# A nanobody against a DUF7674 domain protein

The starting design was a nanobody (VHH) set against a mostly helical face of a DUF7674 domain-containing protein from Sphingobacteriaceae.

Target sequence: MNKINQDEIPDIISAEIPEIKREISELSRENLAGALQVVVSYIRDRITVHEIAKVIYSISLVGWIYNCGNERVKDLIENLFVRSFNGMRKLCSQYEWGLIEKRIPIKLLTVYTKQQY

Starting nanobody: QVQLQESGGGLVQAGDSLRLSCAASGRTSSIYEMGWFRQAPGKEREFVAGIEWSDGSTHYADFVKGRFTISRDNVKNTVYLQMNSLKPEDTAVYYCAAEVLFPRGRVPLPDNYWGQGTQVTVSS

This is the structural model for those sequences.
């Protein structure tokens, strides 16, 4: 039941995905949409080099942020991050997407499946 | 670390009811949420129902709201899906899923476990 403030999210992302720390630090702390887009770009890059474990880890992190975030955070994740899943999927082989999909946090997967209709 | 076993599937006629069960075993103390997904042949897996372990809140897909009810037994670490007024469109393999939190890095991260699925077939 740990809630987080929107302004904590860039530090959390930087700590858990250090490869994008510099890009995150260049954003204002209020720019959660920009931070999520950096994570989307990172995930897409990891897919192209077949680092699927890092993809799963990054999606899990956003799932935790979704669980702990307020309504604004949840709305941004749903409408930006989860909306990006189809673009990620297109970069994957069928096998790779199968591995990722099984590990998508349940609440994000729920949003994704609702968005397909 | 967590094993899920579904049961209760079968062949029924339109209008019938079925009750699916999913028993969790292994390291179940970290289960945060459990739920049901389904996949029909040639279709993508889709969410059916979920239940949060902390407060028992339930969530349903729009297509099953009103006909299906998810419930839990915390002592048995089991979730149930009561499916009423079944339609041929409900024919699918139903998968149980559990979301577990593990401490990794600086925050606890969710991870999923899936059962092997149970077939539900609804004839007209």
């Amino acid at each position: 039941m740990n809630k987080i403030n929107q302004d904590e999210i860039p530090d959390i992302i930087s700590a858990e995905i250090p490869e994008i720390k510099r890009e995150i630090s260049e954003l204002s702390r209020e720019n959660l949409a920009g931070a999520l887009q950096v994570v989307v770009s990172y995930i897409r890059d990891r897919i192209t080099v077949h680092e699927i474990a890092k993809v799963i880890y990054s999606i899990s992190l956003v799932g935790w942020i979704y669980n702990c975030g307020n309504e604004r955070v949840k709305d941004l994740i749903e409408n930006l991050f989860v909306r990006s899943f189809n673009g990620m999927r297109k970069l994957c082989s069928q096998y790779e997407w199968g591995l990722i999909e099984k590990r998508i946090p349940i609440k994000l997967l729920t949003v994704y499946t609702k968005q397909q209709y | 670390q967590v094993q899920l076993q579904e049961s209760g599937g079968g062949l029924v006629q339109a209008g019938d009811s079925l009750r699916l069960s999913c028993a969790a075993s292994g390291r179940t103390s970290s289960i945060y949420e459990m739920g049901w997904f389904r996949q029909a042949p040639g279709k993508e897996r889709e969410f059916v129902a979920g239940i949060e372990w902390s407060d028992g809140s339930t969530h349903y897909a729009d297509f099953v709201k009103g006909r299906f009810t998810i419930s839990r037994d915390n002592v048995k670490n089991t979730v149930y899906l009561q499916m009423n007024s079944l339609k041929p469109e409900d024919t699918a393999v139903y998968y149980c899923a559990a979301e577990v939190l593990f401490p990794r890095g600086r925050v606890p991260l969710p991870d999923n476990y899936w059962g092997q699925g149970t077939q539900v077939t609804v004839s007209s």

All structures and outcomes here came from computational prediction of the interface, and none was confirmed by experiment. Numbering runs sequentially along each chain and follows no antibody scheme.

The binder's CDR3 loop lay across target Glu16, Tyr57, Ser60, Leu61 and Trp64, and also met the target stretch from Lys102 to Ile106. Binder Glu33 in CDR1 and Glu52 in CDR2 reached target Lys107, while the framework extended the interface to target Arg89, Leu109, Thr110 and Tyr117. Each variant was made from, and compared with, the best design so far, called the reference.

## CDR3 and the neighbouring loops

Asp111→Asn removed the charge from a CDR3 residue that formed a salt bridge with target Arg103. The variant ranked about level with the reference and was not kept. Asn111 still lay against Arg103, and the pose shifted, with binder Glu33 gaining a salt bridge to target Lys107 that may have offset the loss.

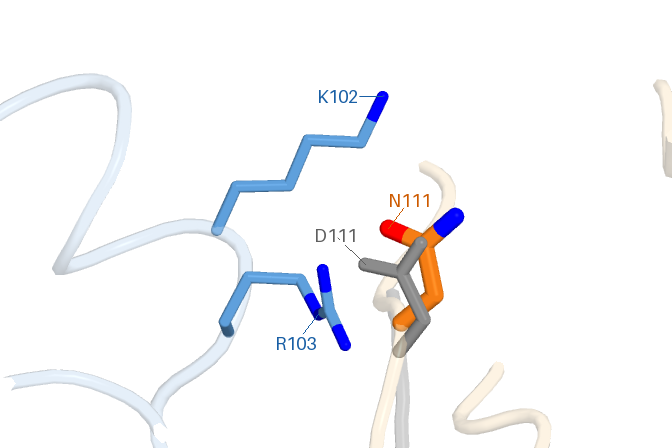
Asp111→Asn near target Lys102 and Arg103 (blue), with the old side chain in gray, the new one in orange and the old binder laid onto the new pose. In every panel, a dashed line is a polar contact in that particular model; only those that persist from model to model count as bonds in the text.

Gly105→Ser added a small side chain where CDR3 only grazed target Glu16 and Tyr57. It ranked far worse, and the binder could no longer be placed with confidence. Such faint contacts do not explain the drop, although the loop may need a backbone shape that serine adopts poorly.

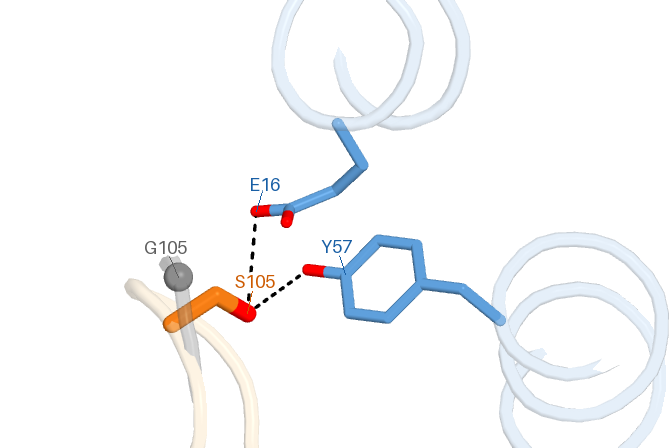
Gly105→Ser beside target Glu16 and Tyr57.

Binder Val107 rested against target Glu16 and Trp64, and Val107→Trp made it much larger. The ranking hardly moved. Tryptophan kept both partners and reached target Ile12, while contacts elsewhere were both gained and lost. There seemed to be room for the ring but little to gain from it.

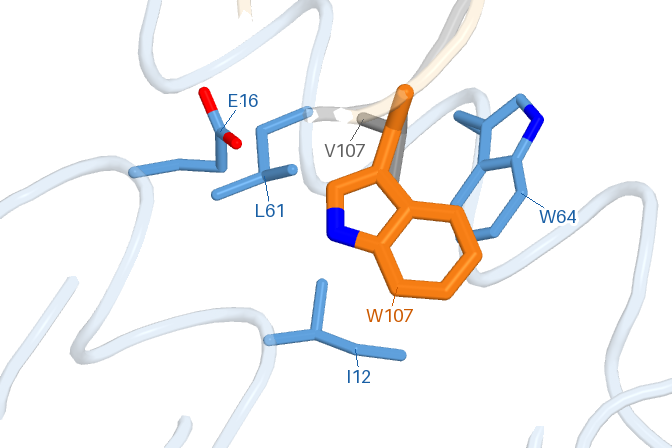
Val107→Trp among target Ile12, Glu16, Leu61 and Trp64.

Glu33→Ser and Leu109→Phe were made together, replacing a glutamate that touched target Lys107 and a leucine seated on target Tyr57, Ser60 and Leu61. The pair ranked worse. Phe109 kept the leucine's partners, whereas Ser33 left Lys107 and only brushed target Ile106. Losing an acid beside the lysine is a plausible cause, but neither mutation was tested alone.

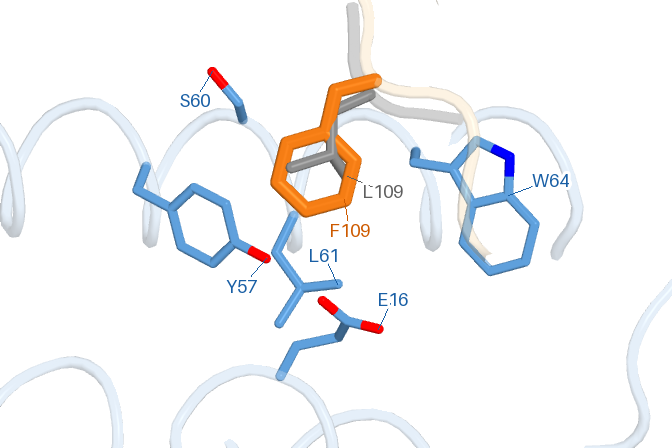
Leu109→Phe with target Tyr57, Ser60, Leu61 and Trp64.

Gly105→Asn put an amide at the CDR3 position that skimmed target Glu16 and Tyr57. This variant ranked about the same as the reference, and Asn105 touched those residues just as lightly. Glycine was therefore not essential. Asparagine adopts glycine-like backbone angles more readily than serine does, which might explain why the two differed.

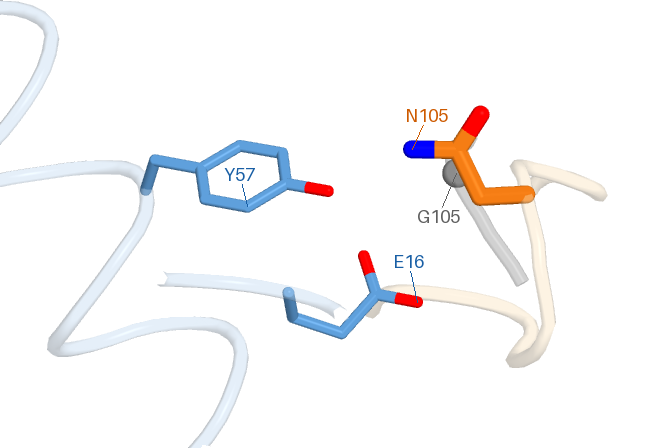
Gly105→Asn beside target Glu16 and Tyr57.

The next variant combined Glu52→Tyr with Asn112→Gly. Binder Glu52 had a salt bridge to target Lys107, and Asn112 hydrogen-bonded to the backbone of target Lys102 and Ile104. The combination ranked worse. Tyr52 lay along Lys107 and hydrogen-bonded to it, while Gly112 made little contact with the target. The lost charge pair, the missing side chain at 112, or both could have been responsible.

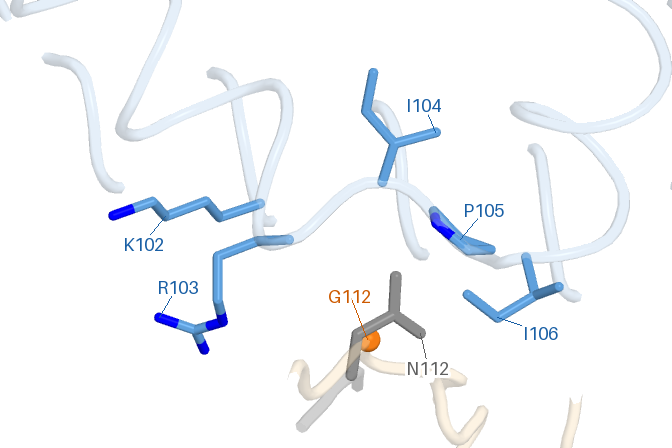
Asn112→Gly facing the target stretch from Lys102 to Ile106.

Glu33→Asp shortened the binder acid next to target Lys107, and Ala98→Phe, in the same variant, enlarged a CDR3 residue in slight contact with target Ile106. The result ranked far worse, with no reliable placement of the binder. A ring at the base of CDR3 might crowd its surroundings, though this variant alone could not separate the mutations.

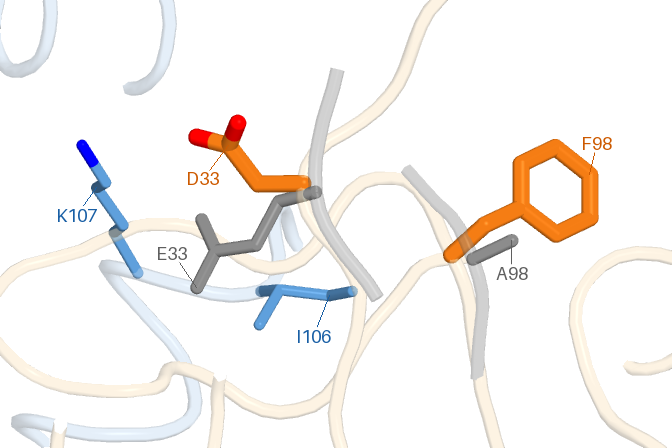
Glu33→Asp and Ala98→Phe near target Ile106 and Lys107, with the variant laid onto the earlier design's pose.

Glu33→Asp was then made by itself, again replacing the glutamate that touched target Lys107. It left the ranking essentially unchanged. Asp33 formed a salt bridge with the lysine, so either acid appeared to serve. This pointed to Phe98, alone or in combination, as the cause of the preceding drop.

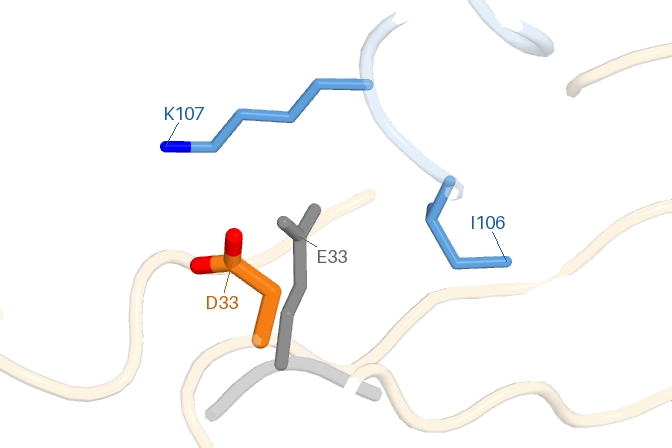
Glu33→Asp next to target Ile106 and Lys107.

Glu99→Ile replaced a CDR3 residue that lay against target Pro105 and Ile106 and hydrogen-bonded to the Ile106 backbone. The variant ranked far worse, and the prediction settled on no trustworthy arrangement. An isoleucine side chain cannot accept a hydrogen bond, so a polar anchor was probably lost despite the hydrophobic neighbours. The starting design remained the reference.

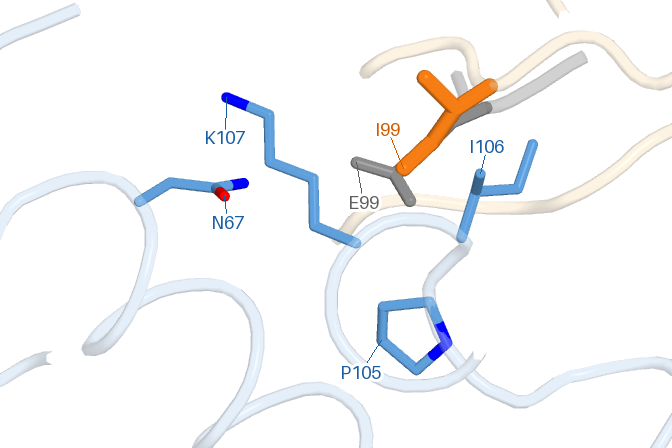
Glu99→Ile with target Asn67, Pro105, Ile106 and Lys107.

## CDR3 beside target Met1 and Trp64

Binder Pro108 sat against target Trp64 and hydrogen-bonded to it through its own backbone. Pro108→Leu ranked better and became the reference. Leu108 contacted target Met1 instead. Binder Arg106 left target Glu16 for a salt bridge with Glu8 and contact with Ile12, binder Glu33 gained a salt bridge to target Lys107, and binder Arg104 was no longer close to the like-charged target Arg103. Removing the rigid proline may have let the loop settle more favorably.

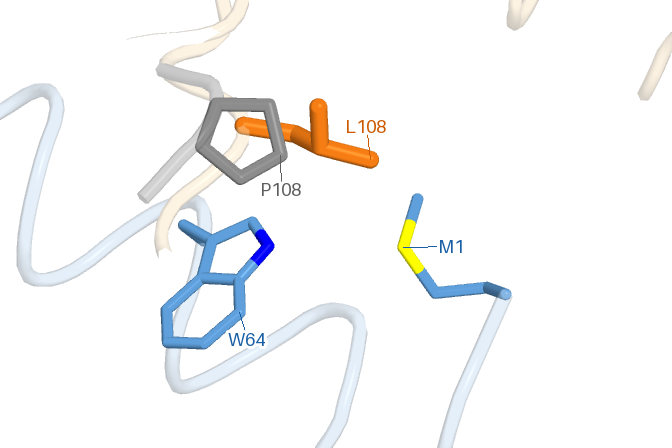
Pro108→Leu with target Met1 and Trp64.

Ile31→Leu and Leu108→Gln followed together. Binder Ile31, in CDR1, had no consistent contact with the target, and Leu108 touched target Met1. This variant ranked better, and both mutations were carried forward. Leu31 likewise found no steady partner, and Gln108 only grazed target Trp64. In the framework, Glu46 regained a hydrogen bond to target Tyr117 that the starting design had, and Phe47 reached target Lys114. Glutamine may suit a fairly exposed position, but the gain cannot be assigned to either mutation.

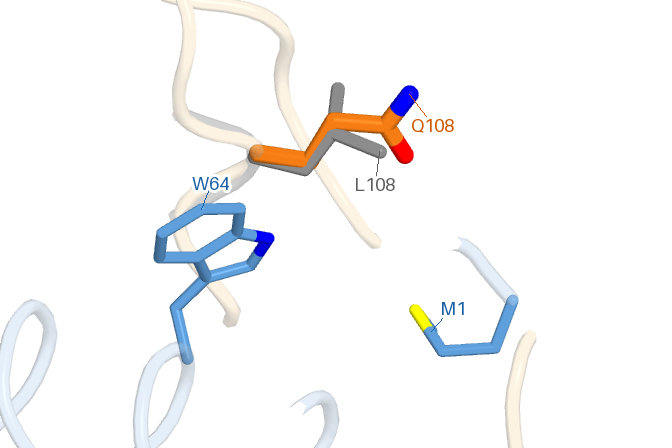
Leu108→Gln with target Met1 and Trp64.

## The end of CDR3 and the target loop at Pro105

Asn112→Val replaced a binder residue that hydrogen-bonded to the backbone of target Lys102 and Ile104 and, in this reference, also touched Arg103 and Ile106. The variant ranked better and took over as the reference. Val112 gave up those bonds and rested on target Pro105, while binder Glu33 gained contact with target Ile106. A compact nonpolar side chain probably suited the proline ring and cost less to remove from water than an amide.

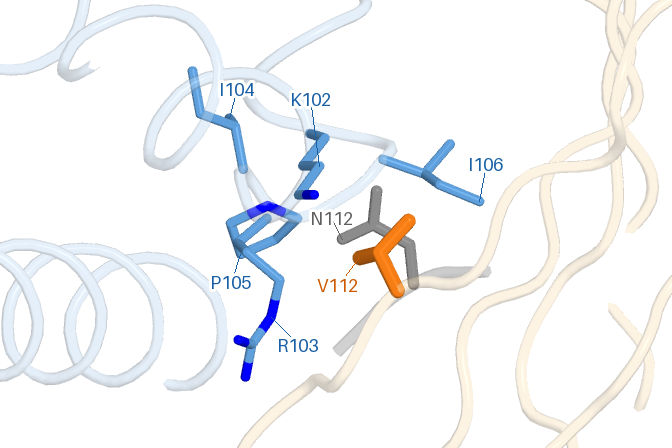
Asn112→Val facing target Lys102, Arg103, Ile104, Pro105 and Ile106.

Val112→Tyr then put an aromatic ring in place of the valine on target Pro105. It ranked far worse, leaving the binder's position uncertain. The likeliest reading is that the space beside this target loop could hold valine or asparagine but was too tight for tyrosine.

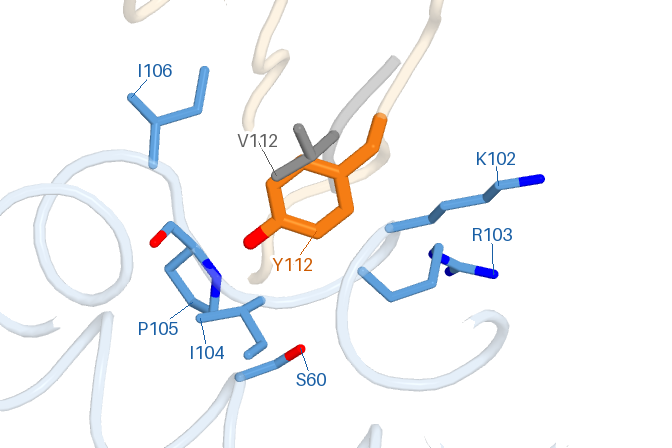
Val112→Tyr with target Ser60 and the stretch from Lys102 to Ile106.

## CDR3 against the target helices

Val107→Ile slightly lengthened the binder side chain lying on target Glu16 and Trp64. No real change in rank followed, and valine stayed. Ile107 had the same partners, which, together with the earlier tryptophan, suggested a position tolerant of hydrophobic residues of quite different sizes.

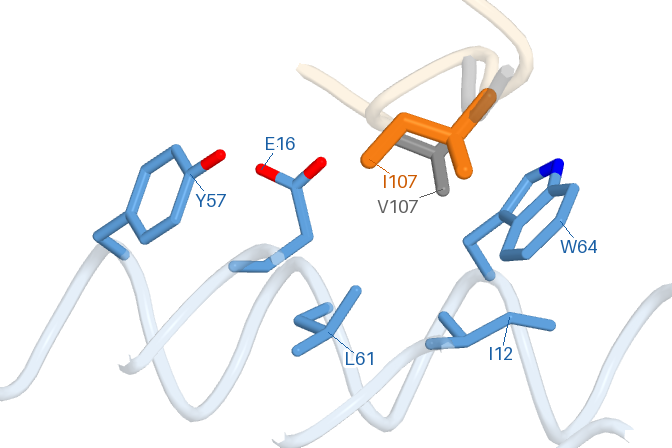
Val107→Ile among target Ile12, Glu16, Tyr57, Leu61 and Trp64.

At the base of CDR3, Ala97→Gln changed a small residue in contact with target Ile106. This variant ranked far worse. Gln97 still touched Ile106, but binder Val112 traded its contact with target Pro105 for one with Arg103. A longer, polar side chain probably fitted badly against the isoleucine and disturbed the packing nearby.

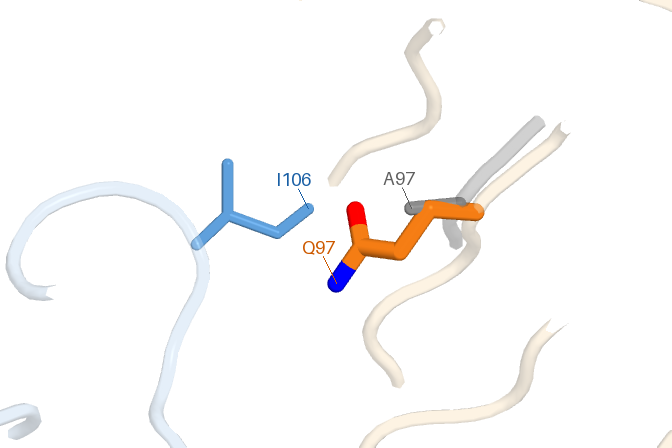
Ala97→Gln next to target Ile106.

Arg106→Tyr and Leu109→Tyr came as a pair. In the reference, binder Arg106 touched target Ile12, and binder Leu109 touched target Tyr57 and Leu61. The variant ranked on a par with the reference and was not carried forward. Tyr106 stayed on Ile12, while Tyr109 kept the leucine's partners, reached target Ser60 and hydrogen-bonded to target Glu16 and Tyr57. The new bonds may merely have replaced bonds to water, or the mutations may have offset each other.

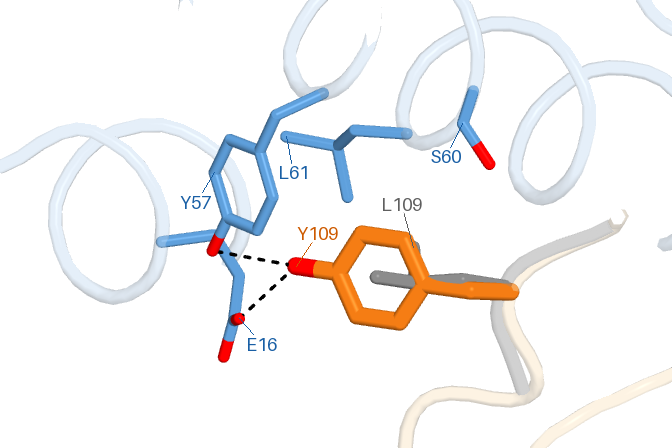
Leu109→Tyr with target Glu16, Tyr57, Ser60 and Leu61.

Arg104→Ser shortened a CDR3 residue that by now formed a salt bridge with target Glu16 and lay against target Tyr57, hydrogen-bonding to it. The ranking held about steady, so arginine was retained. Ser104 kept a hydrogen bond to Tyr57, and binder Val107 gained contact with target Leu61. The salt bridge apparently added little, or the new contact made up for it.

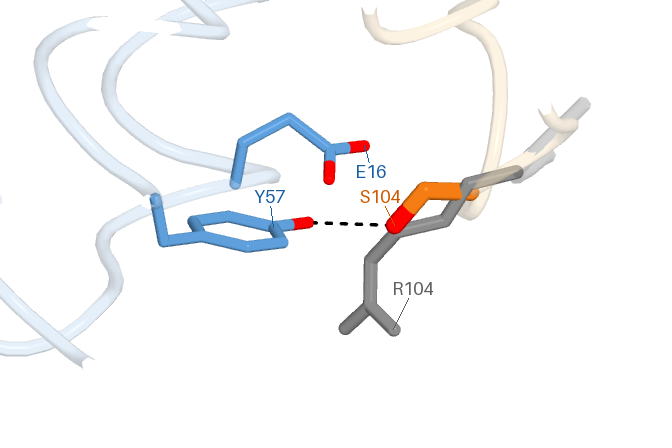
Arg104→Ser beside target Glu16 and Tyr57.

## The whole interface

The best design carried Ile31→Leu, Pro108→Gln (by way of leucine) and Asn112→Val. It ranked far better than the starting design, and its interface was predicted with confidence.

Final nanobody: QVQLQESGGGLVQAGDSLRLSCAASGRTSSLYEMGWFRQAPGKEREFVAGIEWSDGSTHYADFVKGRFTISRDNVKNTVYLQMNSLKPEDTAVYYCAAEVLFPRGRVQLPDVYWGQGTQVTVSS

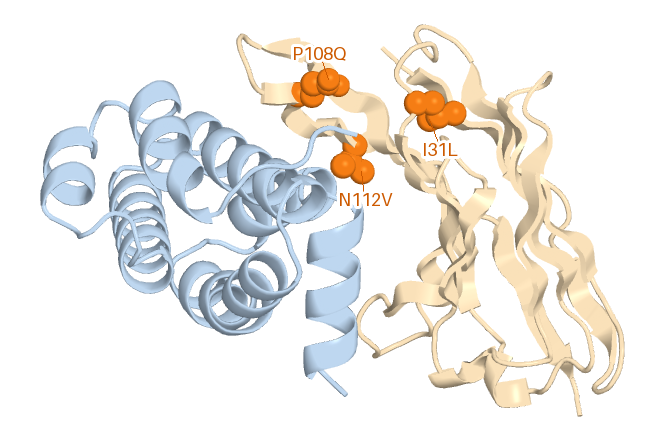
The final complex, with the target in pale blue, the binder in pale orange and the side chains that differ from the start as orange spheres.

The predictions favored a close fit around target Pro105 and Ile106. On the binder, that meant a glutamate at 99 to hydrogen-bond to the target backbone, a compact nonpolar valine at 112, and a small side chain at 97 and probably at 98. Acids at binder 33 and 52 paired with target Lys107 and appear worth keeping, although each was removed only alongside another mutation. Binder Pro110 and the framework residues Phe37, Glu44, Glu46, Phe47 and Trp114 also contacted the target but were never varied.

Over target Glu16, Tyr57, Leu61 and Trp64, the predictions accepted hydrophobic or aromatic side chains at binder 107 and 109, with no evident reward for extra bulk. They preferred leucine to proline at 108, and glutamine there ranked better still when accompanied by Leu31. The charge at either 104 or 111 could be removed with little effect. The changes to avoid for predicted binding were glutamine at 97, isoleucine at 99, serine at 105, tyrosine at 112 and, most likely, phenylalanine at 98.